Designing a helical minibinder against a NadR/Ttd14 AAA domain

How does a small protein grip a surface where aromatic rings lie among charged side chains? Rings offer area to bury, but covering a charge strips away water, a cost that a suitable partner must repay. That is the problem posed by this largely helical site on a NadR/Ttd14 AAA domain-containing protein from Candidatus Yanofskybacteria.

The target sequence is: MSEPLQKKTVEAQIDALKKYLRYDIRYSLPRPFIIEFTGPPSSGKTTVVKEIDDYLRPLGLAKIYPPNEAPREIRHIARLEPDYNMRTALYTLSQLLDEAHSARIDMLLIDRGPFDAYCWPEYWLNKGKITLSEKENLQSYYTNRQFISKVDICYFLVCEAETALQRELRVAIDDSPRETTNLESMKRLERIWRNAQVQVSTLHPNVRLIDTTNMTEVQMIKIIAADLLNTLEQKTKKGL

The starting binder, 73 residues long, is: MSRRDAALDDPAGFREVLAEAAEDGSLEAEIELLEFVLRYHRRRLARTTDPERRRRLREGIRDFQAELARLRR

Structure prediction before any mutation:
């Protein structure tokens, strides 16, 4: 009973967002409207980005950048190395600068942008792979006003490590025991993202924390869609 | 005065009209919505002085007129 009713409500809310985007925002808001999603592995980020994209893509209004391009372009760098994160960050920041000046894009969805880039140096410091000075230099660069002022809103998606591990184990039961995630690393990443959200909230007015630990997929989408509508409305009022 | 007429100057009211049309989904509801959207944008155009914003509002009005004509065929 409650699940089917909640799903219908989410669908109606997303359809209202689509009509608002199509019939008002597209012609009123300074374009593009730029949304970043960030979170440690297993936070629900991929699901949220995919669902929002699926609802927006038929309208021709949004472009996702870049989860589907970066891994194919940098297969020659190991994904657990600081160089991989730096290469990915530099690529995304370069595209952010280009796309922020595009008149053809109404909305840009960034899967891991400057705020995500801010998080990783702390992880590498903890692993002894960079110095404190190097961490601070990278973090200052990634959160330079020229980058983060272009992001209209950033969602930090986090999940308690124990819950995230249980989700991973259930998905991987029949596939690969070698892919089992380390609980200690997941706790470290969760702490890093939670702390980072607080830290970067002093630098940007629209940095949100979404704790997905006790949320269904439907609840995650409902919360984010509602927040997007409210944020778009506020920005439209300021431009009038 | 109709509820939609009152919404022409109220962004929250406009959002409610859009949500109602999303729930209905019929062709008749979409036509009525586009007629309302046209009135909304024309009213905003009459109140807007910024040249770039005026250009974008005119673009929208042309797009909505074309879509409305398509739906009525």
């Amino acid at each position: 009973m409650s699940e089917p009713l909640q799903k219908k409500t989410v669908e109606a809310q997303i359809d209202a967002l689509k009509k608002y985007l199509r019939y008002d925002i597209r012609y009123s808001l300074p374009r593009p409207f730029i949304i970043e999603f960030t979170g440690p592995p297993s936070s629900g980020k991929t699901t949220v980005v995919k669902e929002i994209d699926d609802y927006l893509r038929p309208l021709g209004l949004a472009k996702i950048y870049p989860p589907n391009e970066a891994p194919r372009e940098i297969r020659h760098i190991a994904r657990l190395e600081p160089d991989y994160n730096m290469r990915t960050a530099l690529y995304t920041l370069s595209q952010l600068l280009d796309e922020a000046h595009s008149a053809r894009i109404d909305m840009l969805l960034i899967d891991r942008g400057p705020f995500d880039a801010y998080c990783w140096p702390e992880y590498w410091l903890n692993k002894g792979k960079i110095t404190l000075s190097e961490k601070e230099n990278l973090q200052s660069y990634y959160t330079n006003r020229q980058f983060i002022s272009k992001v209209d809103i950033c969602y930090f998606l986090v999940c308690e490590a124990e819950t995230a591990l249980q989700r991973e184990l259930r998905v991987a039961i029949d596939d690969s025991p070698r892919e089992t995630t380390n609980l200690e690393s997941m706790k470290r990443l969760e702490r890093i993202w939670r702390n980072a959200q607080v830290q970067v909230s002093t630098l940007h007015p629209n940095v949100r924390l979404i704790d997905t630990t006790n949320m269904t997929e439907v609840q995650m989408i409902k919360i984010i869609a509602a927040d997007l509508l409210n944020t778009l409305e506020q920005k439209t009022k300021k431009g009038l | 005065m109709s509820r939609r007429d009152a919404a022409l100057d109220d962004p929250a009211g406009f959002r409610e009209v859009l949500a109602e049309a999303a729930e209905d989904g019929s062709l008749e509801a979409e036509i009525e919505l586009l007629e309302f959207v046209l009135r909304y944008h024309r009213r905003r155009l009459a109140r807007t002085t910024d040249p770039e914003r005026r250009r974008r509002l005119r673009e929208g009005i042309r797009d909505f007129q074309a879509e409305l004509a398509r739906l009525r065929r």

Every structure and every change in binding described here is a prediction, not a measurement. All mutations are in the binder, and each mutant is compared with the reference, the best design up to that point.

What happens with serine in place of Arg15? This arginine, on the binder's second helix, rests against target Leu229, hydrogen-bonds to Asn230 and forms a salt bridge with Glu233.

Result: The mutation is predicted to diminish binding, and no reliable pose emerges. Serine probably lacks the reach and charge to serve those partners.

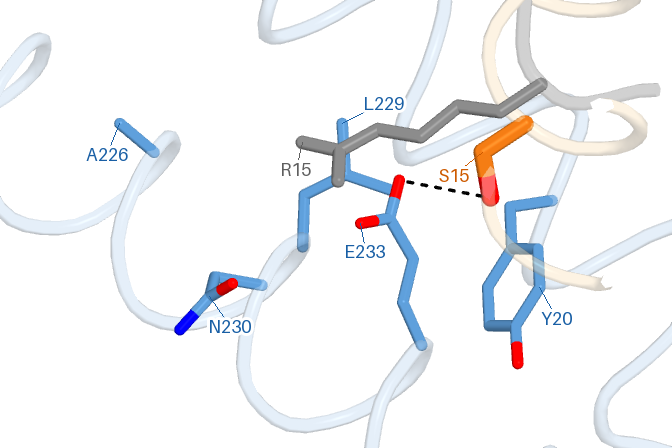
Serine in place of Arg15 near target Leu229, Asn230 and Glu233, with the old side chain gray, the new one orange and target residues blue. Throughout, dashed lines are the polar contacts of just the one model drawn; the discussion ignores those that don't recur across predictions.

How about asparagine in place of Arg56, on the fourth helix? The arginine hydrogen-bonds to the backbone of target Arg26 and Leu29 and lies against Tyr27 and the like-charged Arg31.

Result: This is computed to be unfavorable, with the binder's placement uncertain. Reaching the backbone with a long hydrogen-bond donor may be worth the nearby repulsion.

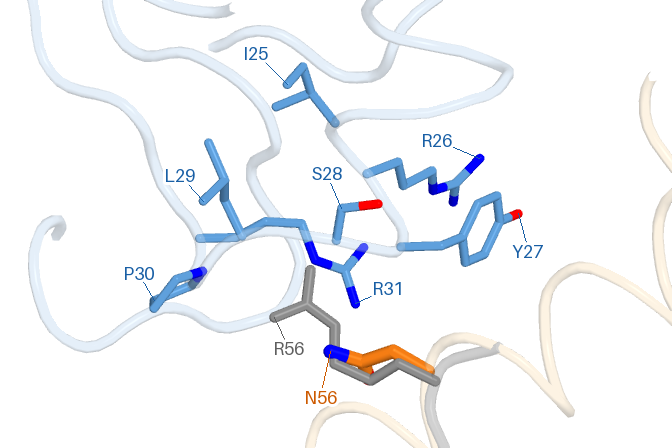
Asparagine in place of Arg56, beside target residues Ile25 through Arg31.

Next door, what does histidine in place of Leu57 do? The leucine only grazes target Tyr27.

Result: It is predicted to boost binding and becomes the reference. His57 hydrogen-bonds to the backbone of target Tyr27 and lies against Ser28, so a polar ring appears to suit this edge. Elsewhere, binder Tyr40 gains a hydrogen bond to target Asp24, while Arg15 loses its bond to Asn230.

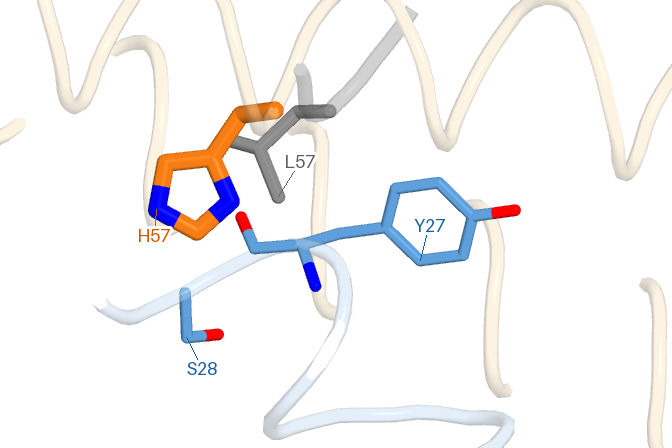
Histidine in place of Leu57, with target Tyr27 and Ser28.

Suppose we combine asparagine in place of Phe14 with proline in place of Glu67? The phenylalanine leans on target Asp24, and the glutamate pairs with target Arg22.

Result: The pair is computed to be strongly unfavorable and yields no trustworthy pose. Lost ring packing or a helix disturbed by proline could each be responsible.

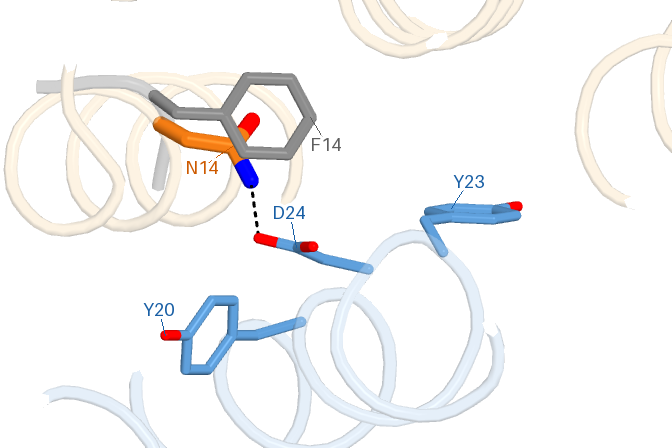
Asparagine in place of Phe14, near target Tyr20, Tyr23 and Asp24.

What of histidine in place of Arg15, together with aspartate in place of Val37? Arg15 now touches target Tyr20, Leu229 and Glu233, while Val37, on the third helix, sits against target Tyr23.

Result: Predicted binding diminishes sharply, and the complex cannot be modelled with confidence. Histidine is short and mostly neutral, and aspartate puts a charge against a ring, so either might do the harm.

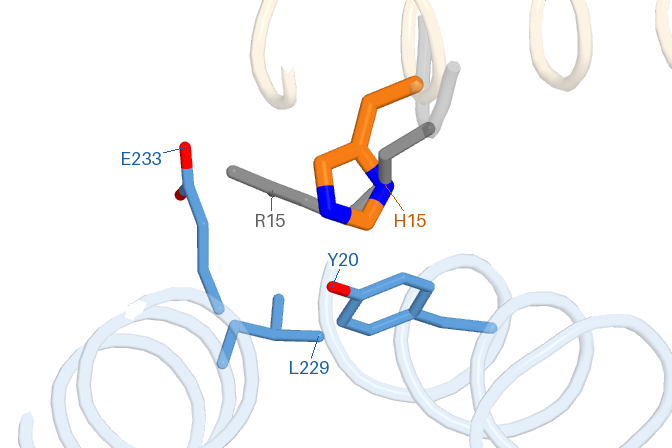
Histidine in place of Arg15 near target Tyr20, Leu229 and Glu233, with the mutant laid onto the earlier pose.

What follows from glutamate in place of Phe64? This ring on the fourth helix contacts both Tyr23 and Tyr27 of the target.

Result: The mutation is computed to be highly unfavorable, leaving no dependable pose. It probably breaks up an aromatic cluster and introduces a charge that is costly to bury.

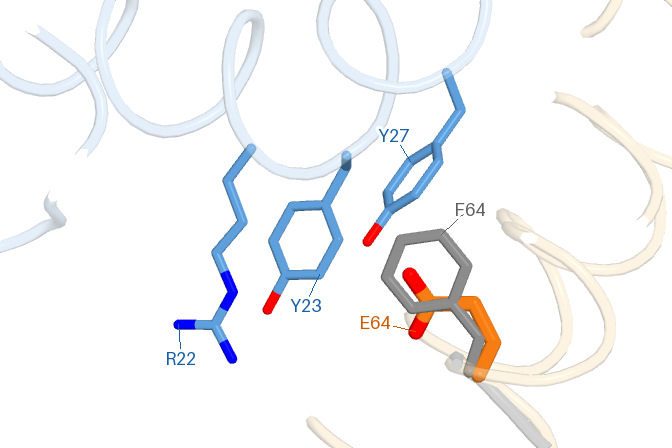
Glutamate in place of Phe64 near target Arg22, Tyr23 and Tyr27, overlaid on the earlier pose.

And histidine in place of binder Ala12? The alanine, early in the second helix, hydrogen-bonds to target Glu233 through its backbone.

Result: This is predicted to boost binding greatly and is carried forward. His12 both hydrogen-bonds to Glu233 and rests against it, and binder Arg15 regains target Asn230. The imidazole likely gives the carboxylate a partner while adding contact area.

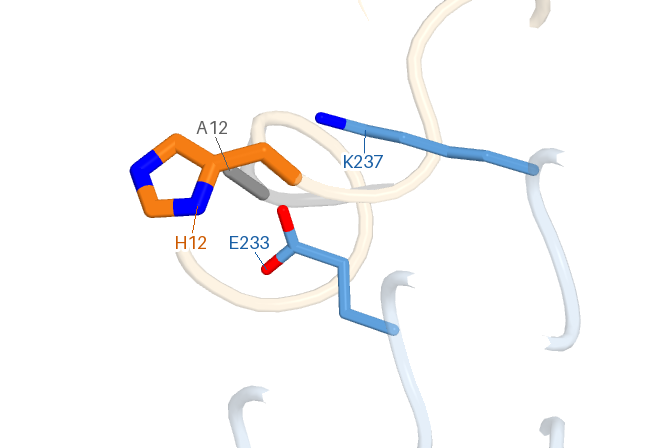
Histidine in place of Ala12, with target Glu233 and Lys237.

What if we take glutamate in place of Asp63 and glutamine in place of Glu67? Asp63 touches and hydrogen-bonds to target Tyr27, whereas Glu67 by now only brushes target Arg22.

Result: The combination is computed to be favorable, and both mutations join the reference. Glu63 keeps the packing without the hydrogen bond, and Gln67 has no lasting partner. Binder His41 settles against target Asp24 and Tyr27, which may help, but neither mutation can be credited separately.

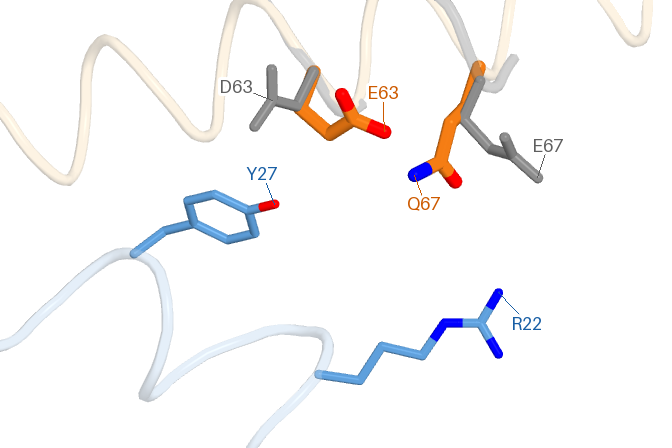
Glutamate in place of Asp63 and glutamine in place of Glu67, with target Arg22 and Tyr27.

How does the binder take arginine in place of Glu30 plus alanine in place of Gly60? In this reference Glu30 has no steady target contact, and Gly60 just skims target Tyr27.

Result: The mutant is predicted to diminish binding substantially. Arg30 finds no partner; Ala60 meets Tyr27, but binder His41 loses its packing on target Asp24 and Tyr27. The methyl group may crowd the site, or arginine may repel target Lys19, which Glu30 paired with at the start.

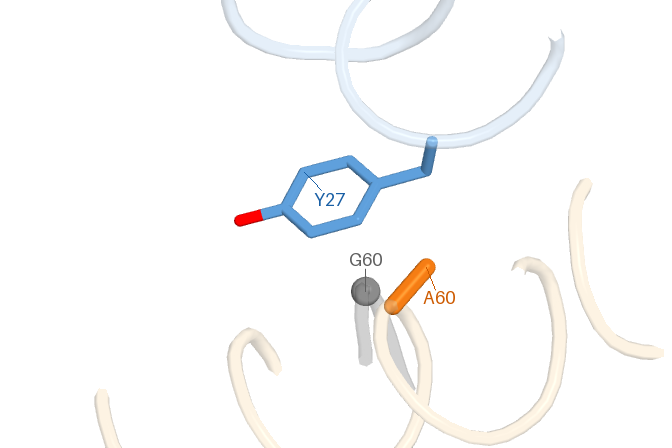
Alanine in place of Gly60, beside target Tyr27.

What comes of alanine in place of Pro11 with serine in place of Arg15? Pro11 nestles against target Thr236, Lys237 and Leu240, and Arg15 engages target Tyr20, Leu229, Asn230 and Glu233.

Result: This is computed to be very unfavorable. Ala11 makes only glancing contacts. Ser15 touches Tyr20 and hydrogen-bonds to Glu233, but the salt bridge is gone. Both smaller side chains probably leave this patch underfilled.

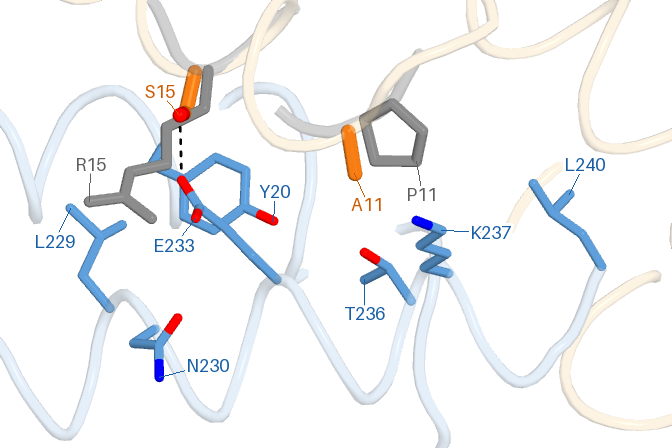
Alanine in place of Pro11 and serine in place of Arg15, near target Tyr20, Glu233, Thr236 and Leu240.

What about aspartate in place of binder Glu23, which forms a salt bridge with target Lys19?

Result: The change is computed to be about neutral, and the reference stays. The shorter Asp23 has no persistent contact, suggesting that this bridge contributes little, as is common for pairs exposed to water.

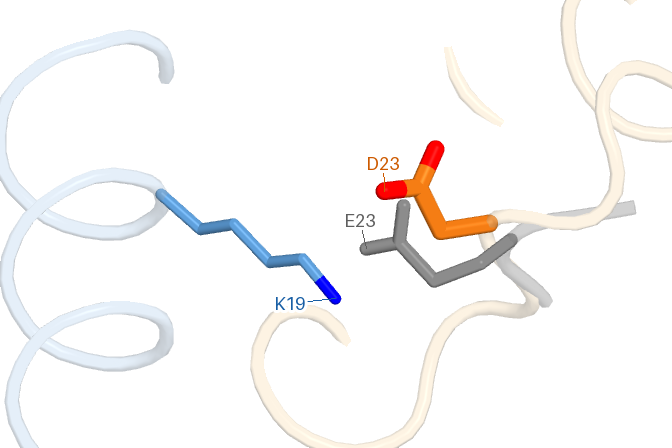
Aspartate in place of Glu23, with target Lys19.

Where do lysine in place of Arg15 and valine in place of Ala19 lead? Arg15 still spans target Tyr20, Leu229, Asn230 and Glu233, while binder Ala19 lightly touches target Ala16 and Lys19.

Result: Together they are predicted to boost binding, and both are kept. Lys15 retains the arginine's partners and also packs against Glu233, while Val19 only grazes Ala16. Binder Phe14 gains contact with target Tyr20, though Tyr40 leaves Asp24. The second helix may be seated more snugly.

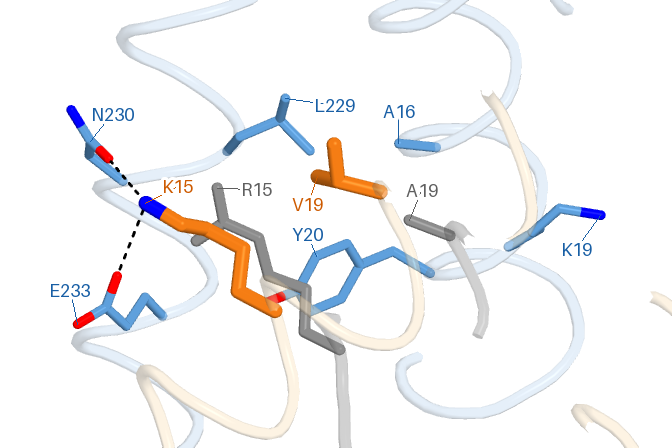
Lysine in place of Arg15 and valine in place of Ala19, near target Ala16, Tyr20, Asn230 and Glu233.

What happens given alanine in place of Val19 and arginine in place of Phe64? The valine has slight contact with target Ala16, and the phenylalanine adjoins target Tyr23 and Tyr27.

Result: A steep fall in binding is predicted, with no convincing pose. Earlier references tolerated Ala19, so suspicion rests mainly on exchanging the ring for a charge.

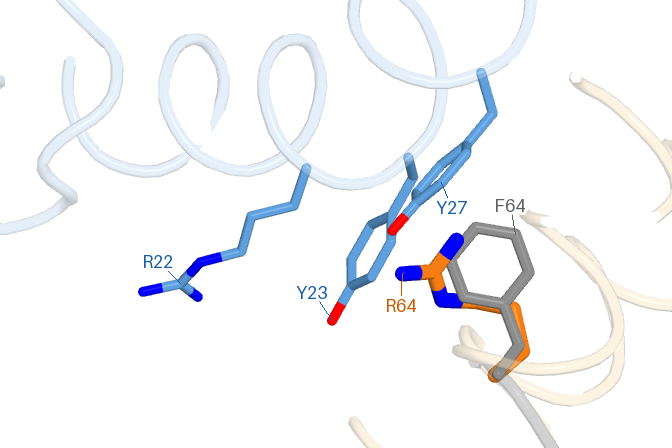
Arginine in place of Phe64 near target Arg22, Tyr23 and Tyr27, superposed on the earlier pose.

How do we fare with phenylalanine in place of Val19 and leucine in place of His57? Val19 sits at the fringe of target Ala16, and His57 rests on target Ser28.

Result: The mutant is computed to be markedly unfavorable. Phe19 hardly reaches target Ala12 and Ala16, Leu57 still contacts Ser28, and binder His12 loses its hydrogen bond to target Glu233. The loss agrees with the earlier preference for His57, but the bulky ring may share the blame.

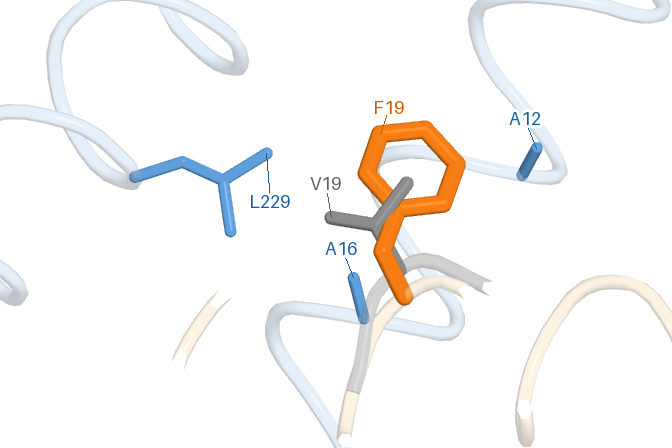
Phenylalanine in place of Val19, near target Ala12, Ala16 and Leu229.

What of leucine in place of Arg56 alongside methionine in place of Phe64? Arg56 now hydrogen-bonds to the backbone of target Ile25, Arg26 and Leu29, and Phe64 contacts target Tyr23 and Tyr27.

Result: These are predicted to diminish binding severely, and the pose is unresolved. Leucine's side chain cannot donate hydrogen bonds and methionine has no flat ring, so two anchors may be weakened at once.

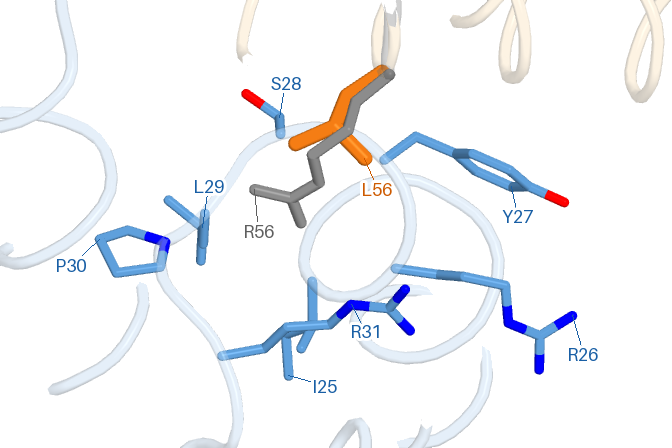
Leucine in place of Arg56 beside target Ile25 through Arg31, laid onto the earlier pose.

Consider glutamate in place of Asp9 with isoleucine in place of Phe14: what changes? Asp9, on the first helix, brushes target Leu240, and Phe14 covers target Tyr20 and Asp24.

Result: The computed effect is strongly unfavorable. Glu9 holds no steady contact, Ile14 keeps Asp24 but misses Tyr20, and binder Lys15 loses its bond to target Asn230. Removing the ring plausibly loosens the second helix, although it is not tested alone.

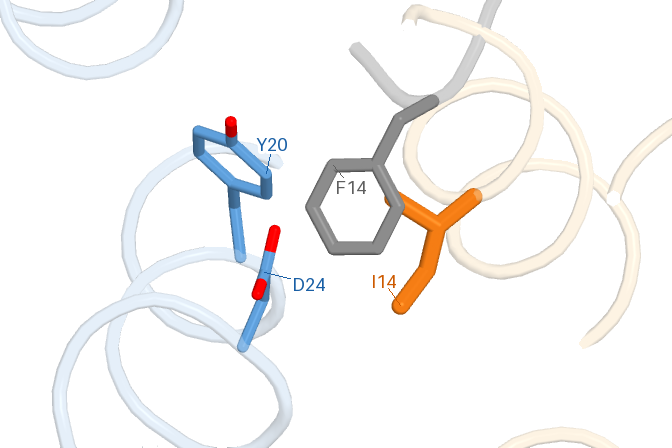
Isoleucine in place of Phe14, with target Tyr20 and Asp24.

What do glutamine in place of His12 and leucine in place of Phe64 bring? His12 binds target Glu233, and Phe64 lies against target Tyr23 and Tyr27.

Result: Binding is predicted to diminish greatly, with no credible pose. Glutamine stays polar and leucine stays nonpolar, so ring shape may matter at one or both positions.

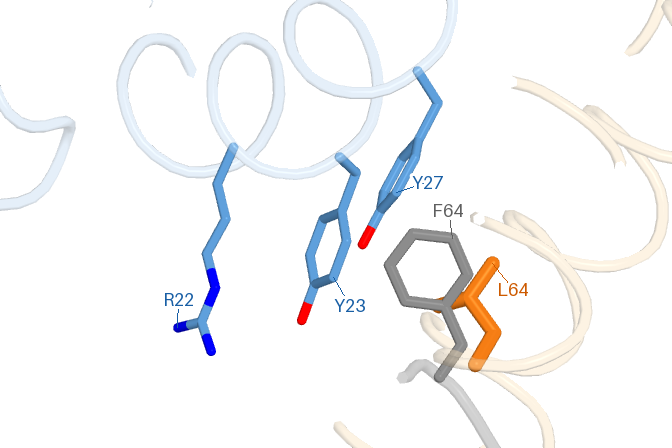
Leucine in place of Phe64, near target Arg22, Tyr23 and Tyr27.

And what about arginine in place of Lys15, by itself? The lysine lies along target Tyr20, Leu229 and Glu233, with a hydrogen bond to Asn230 and a salt bridge to Glu233.

Result: This is computed to be highly unfavorable. Arginine keeps only the salt bridge. With Val19 unchanged, the comparison isolates position 15: in this setting, the slimmer lysine seems to fit where a broad guanidinium group does not.

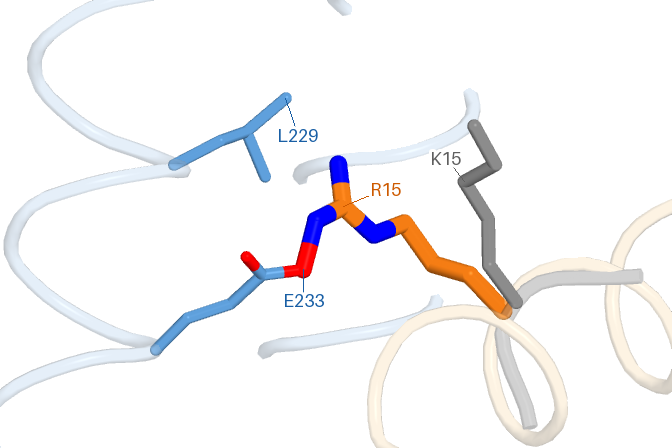
Arginine in place of Lys15 near target Leu229 and Glu233, with the old binder laid onto the new pose.

The best design overall carries His12, Lys15, Val19, His57, Glu63 and Gln67. It has a confidently modelled interface and is predicted to bind far better than the start.

Its sequence is: MSRRDAALDDPHGFKEVLVEAAEDGSLEAEIELLEFVLRYHRRRLARTTDPERRRRHREGIREFQAQLARLRR

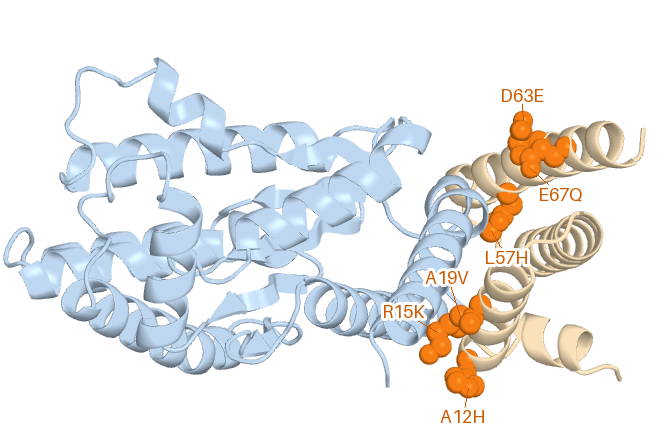
The final complex, with the target pale blue, the binder pale orange and side chains that differ from the start as orange spheres.

So what does this target want? Around its Glu233, the predictions favor histidine at binder position 12 and a long, slender positive side chain, lysine, at 15. Near its Tyr23 and Tyr27 they favor phenylalanine at 64, and along its backbone from Ile25 to Leu29, arginine at 56 with histidine at 57. Pro11, Phe14 and Val37 of the binder supply packing that seems worth keeping, though the evidence comes only from paired mutations.

The predictions discourage shortening positions 15 and 56, placing charges against the target's tyrosines, and trading rings for merely similar side chains. They also favor judging a contact by its surroundings: the salt bridge from binder Glu23 appears dispensable, while the one at position 15 does not suffice without a good fit.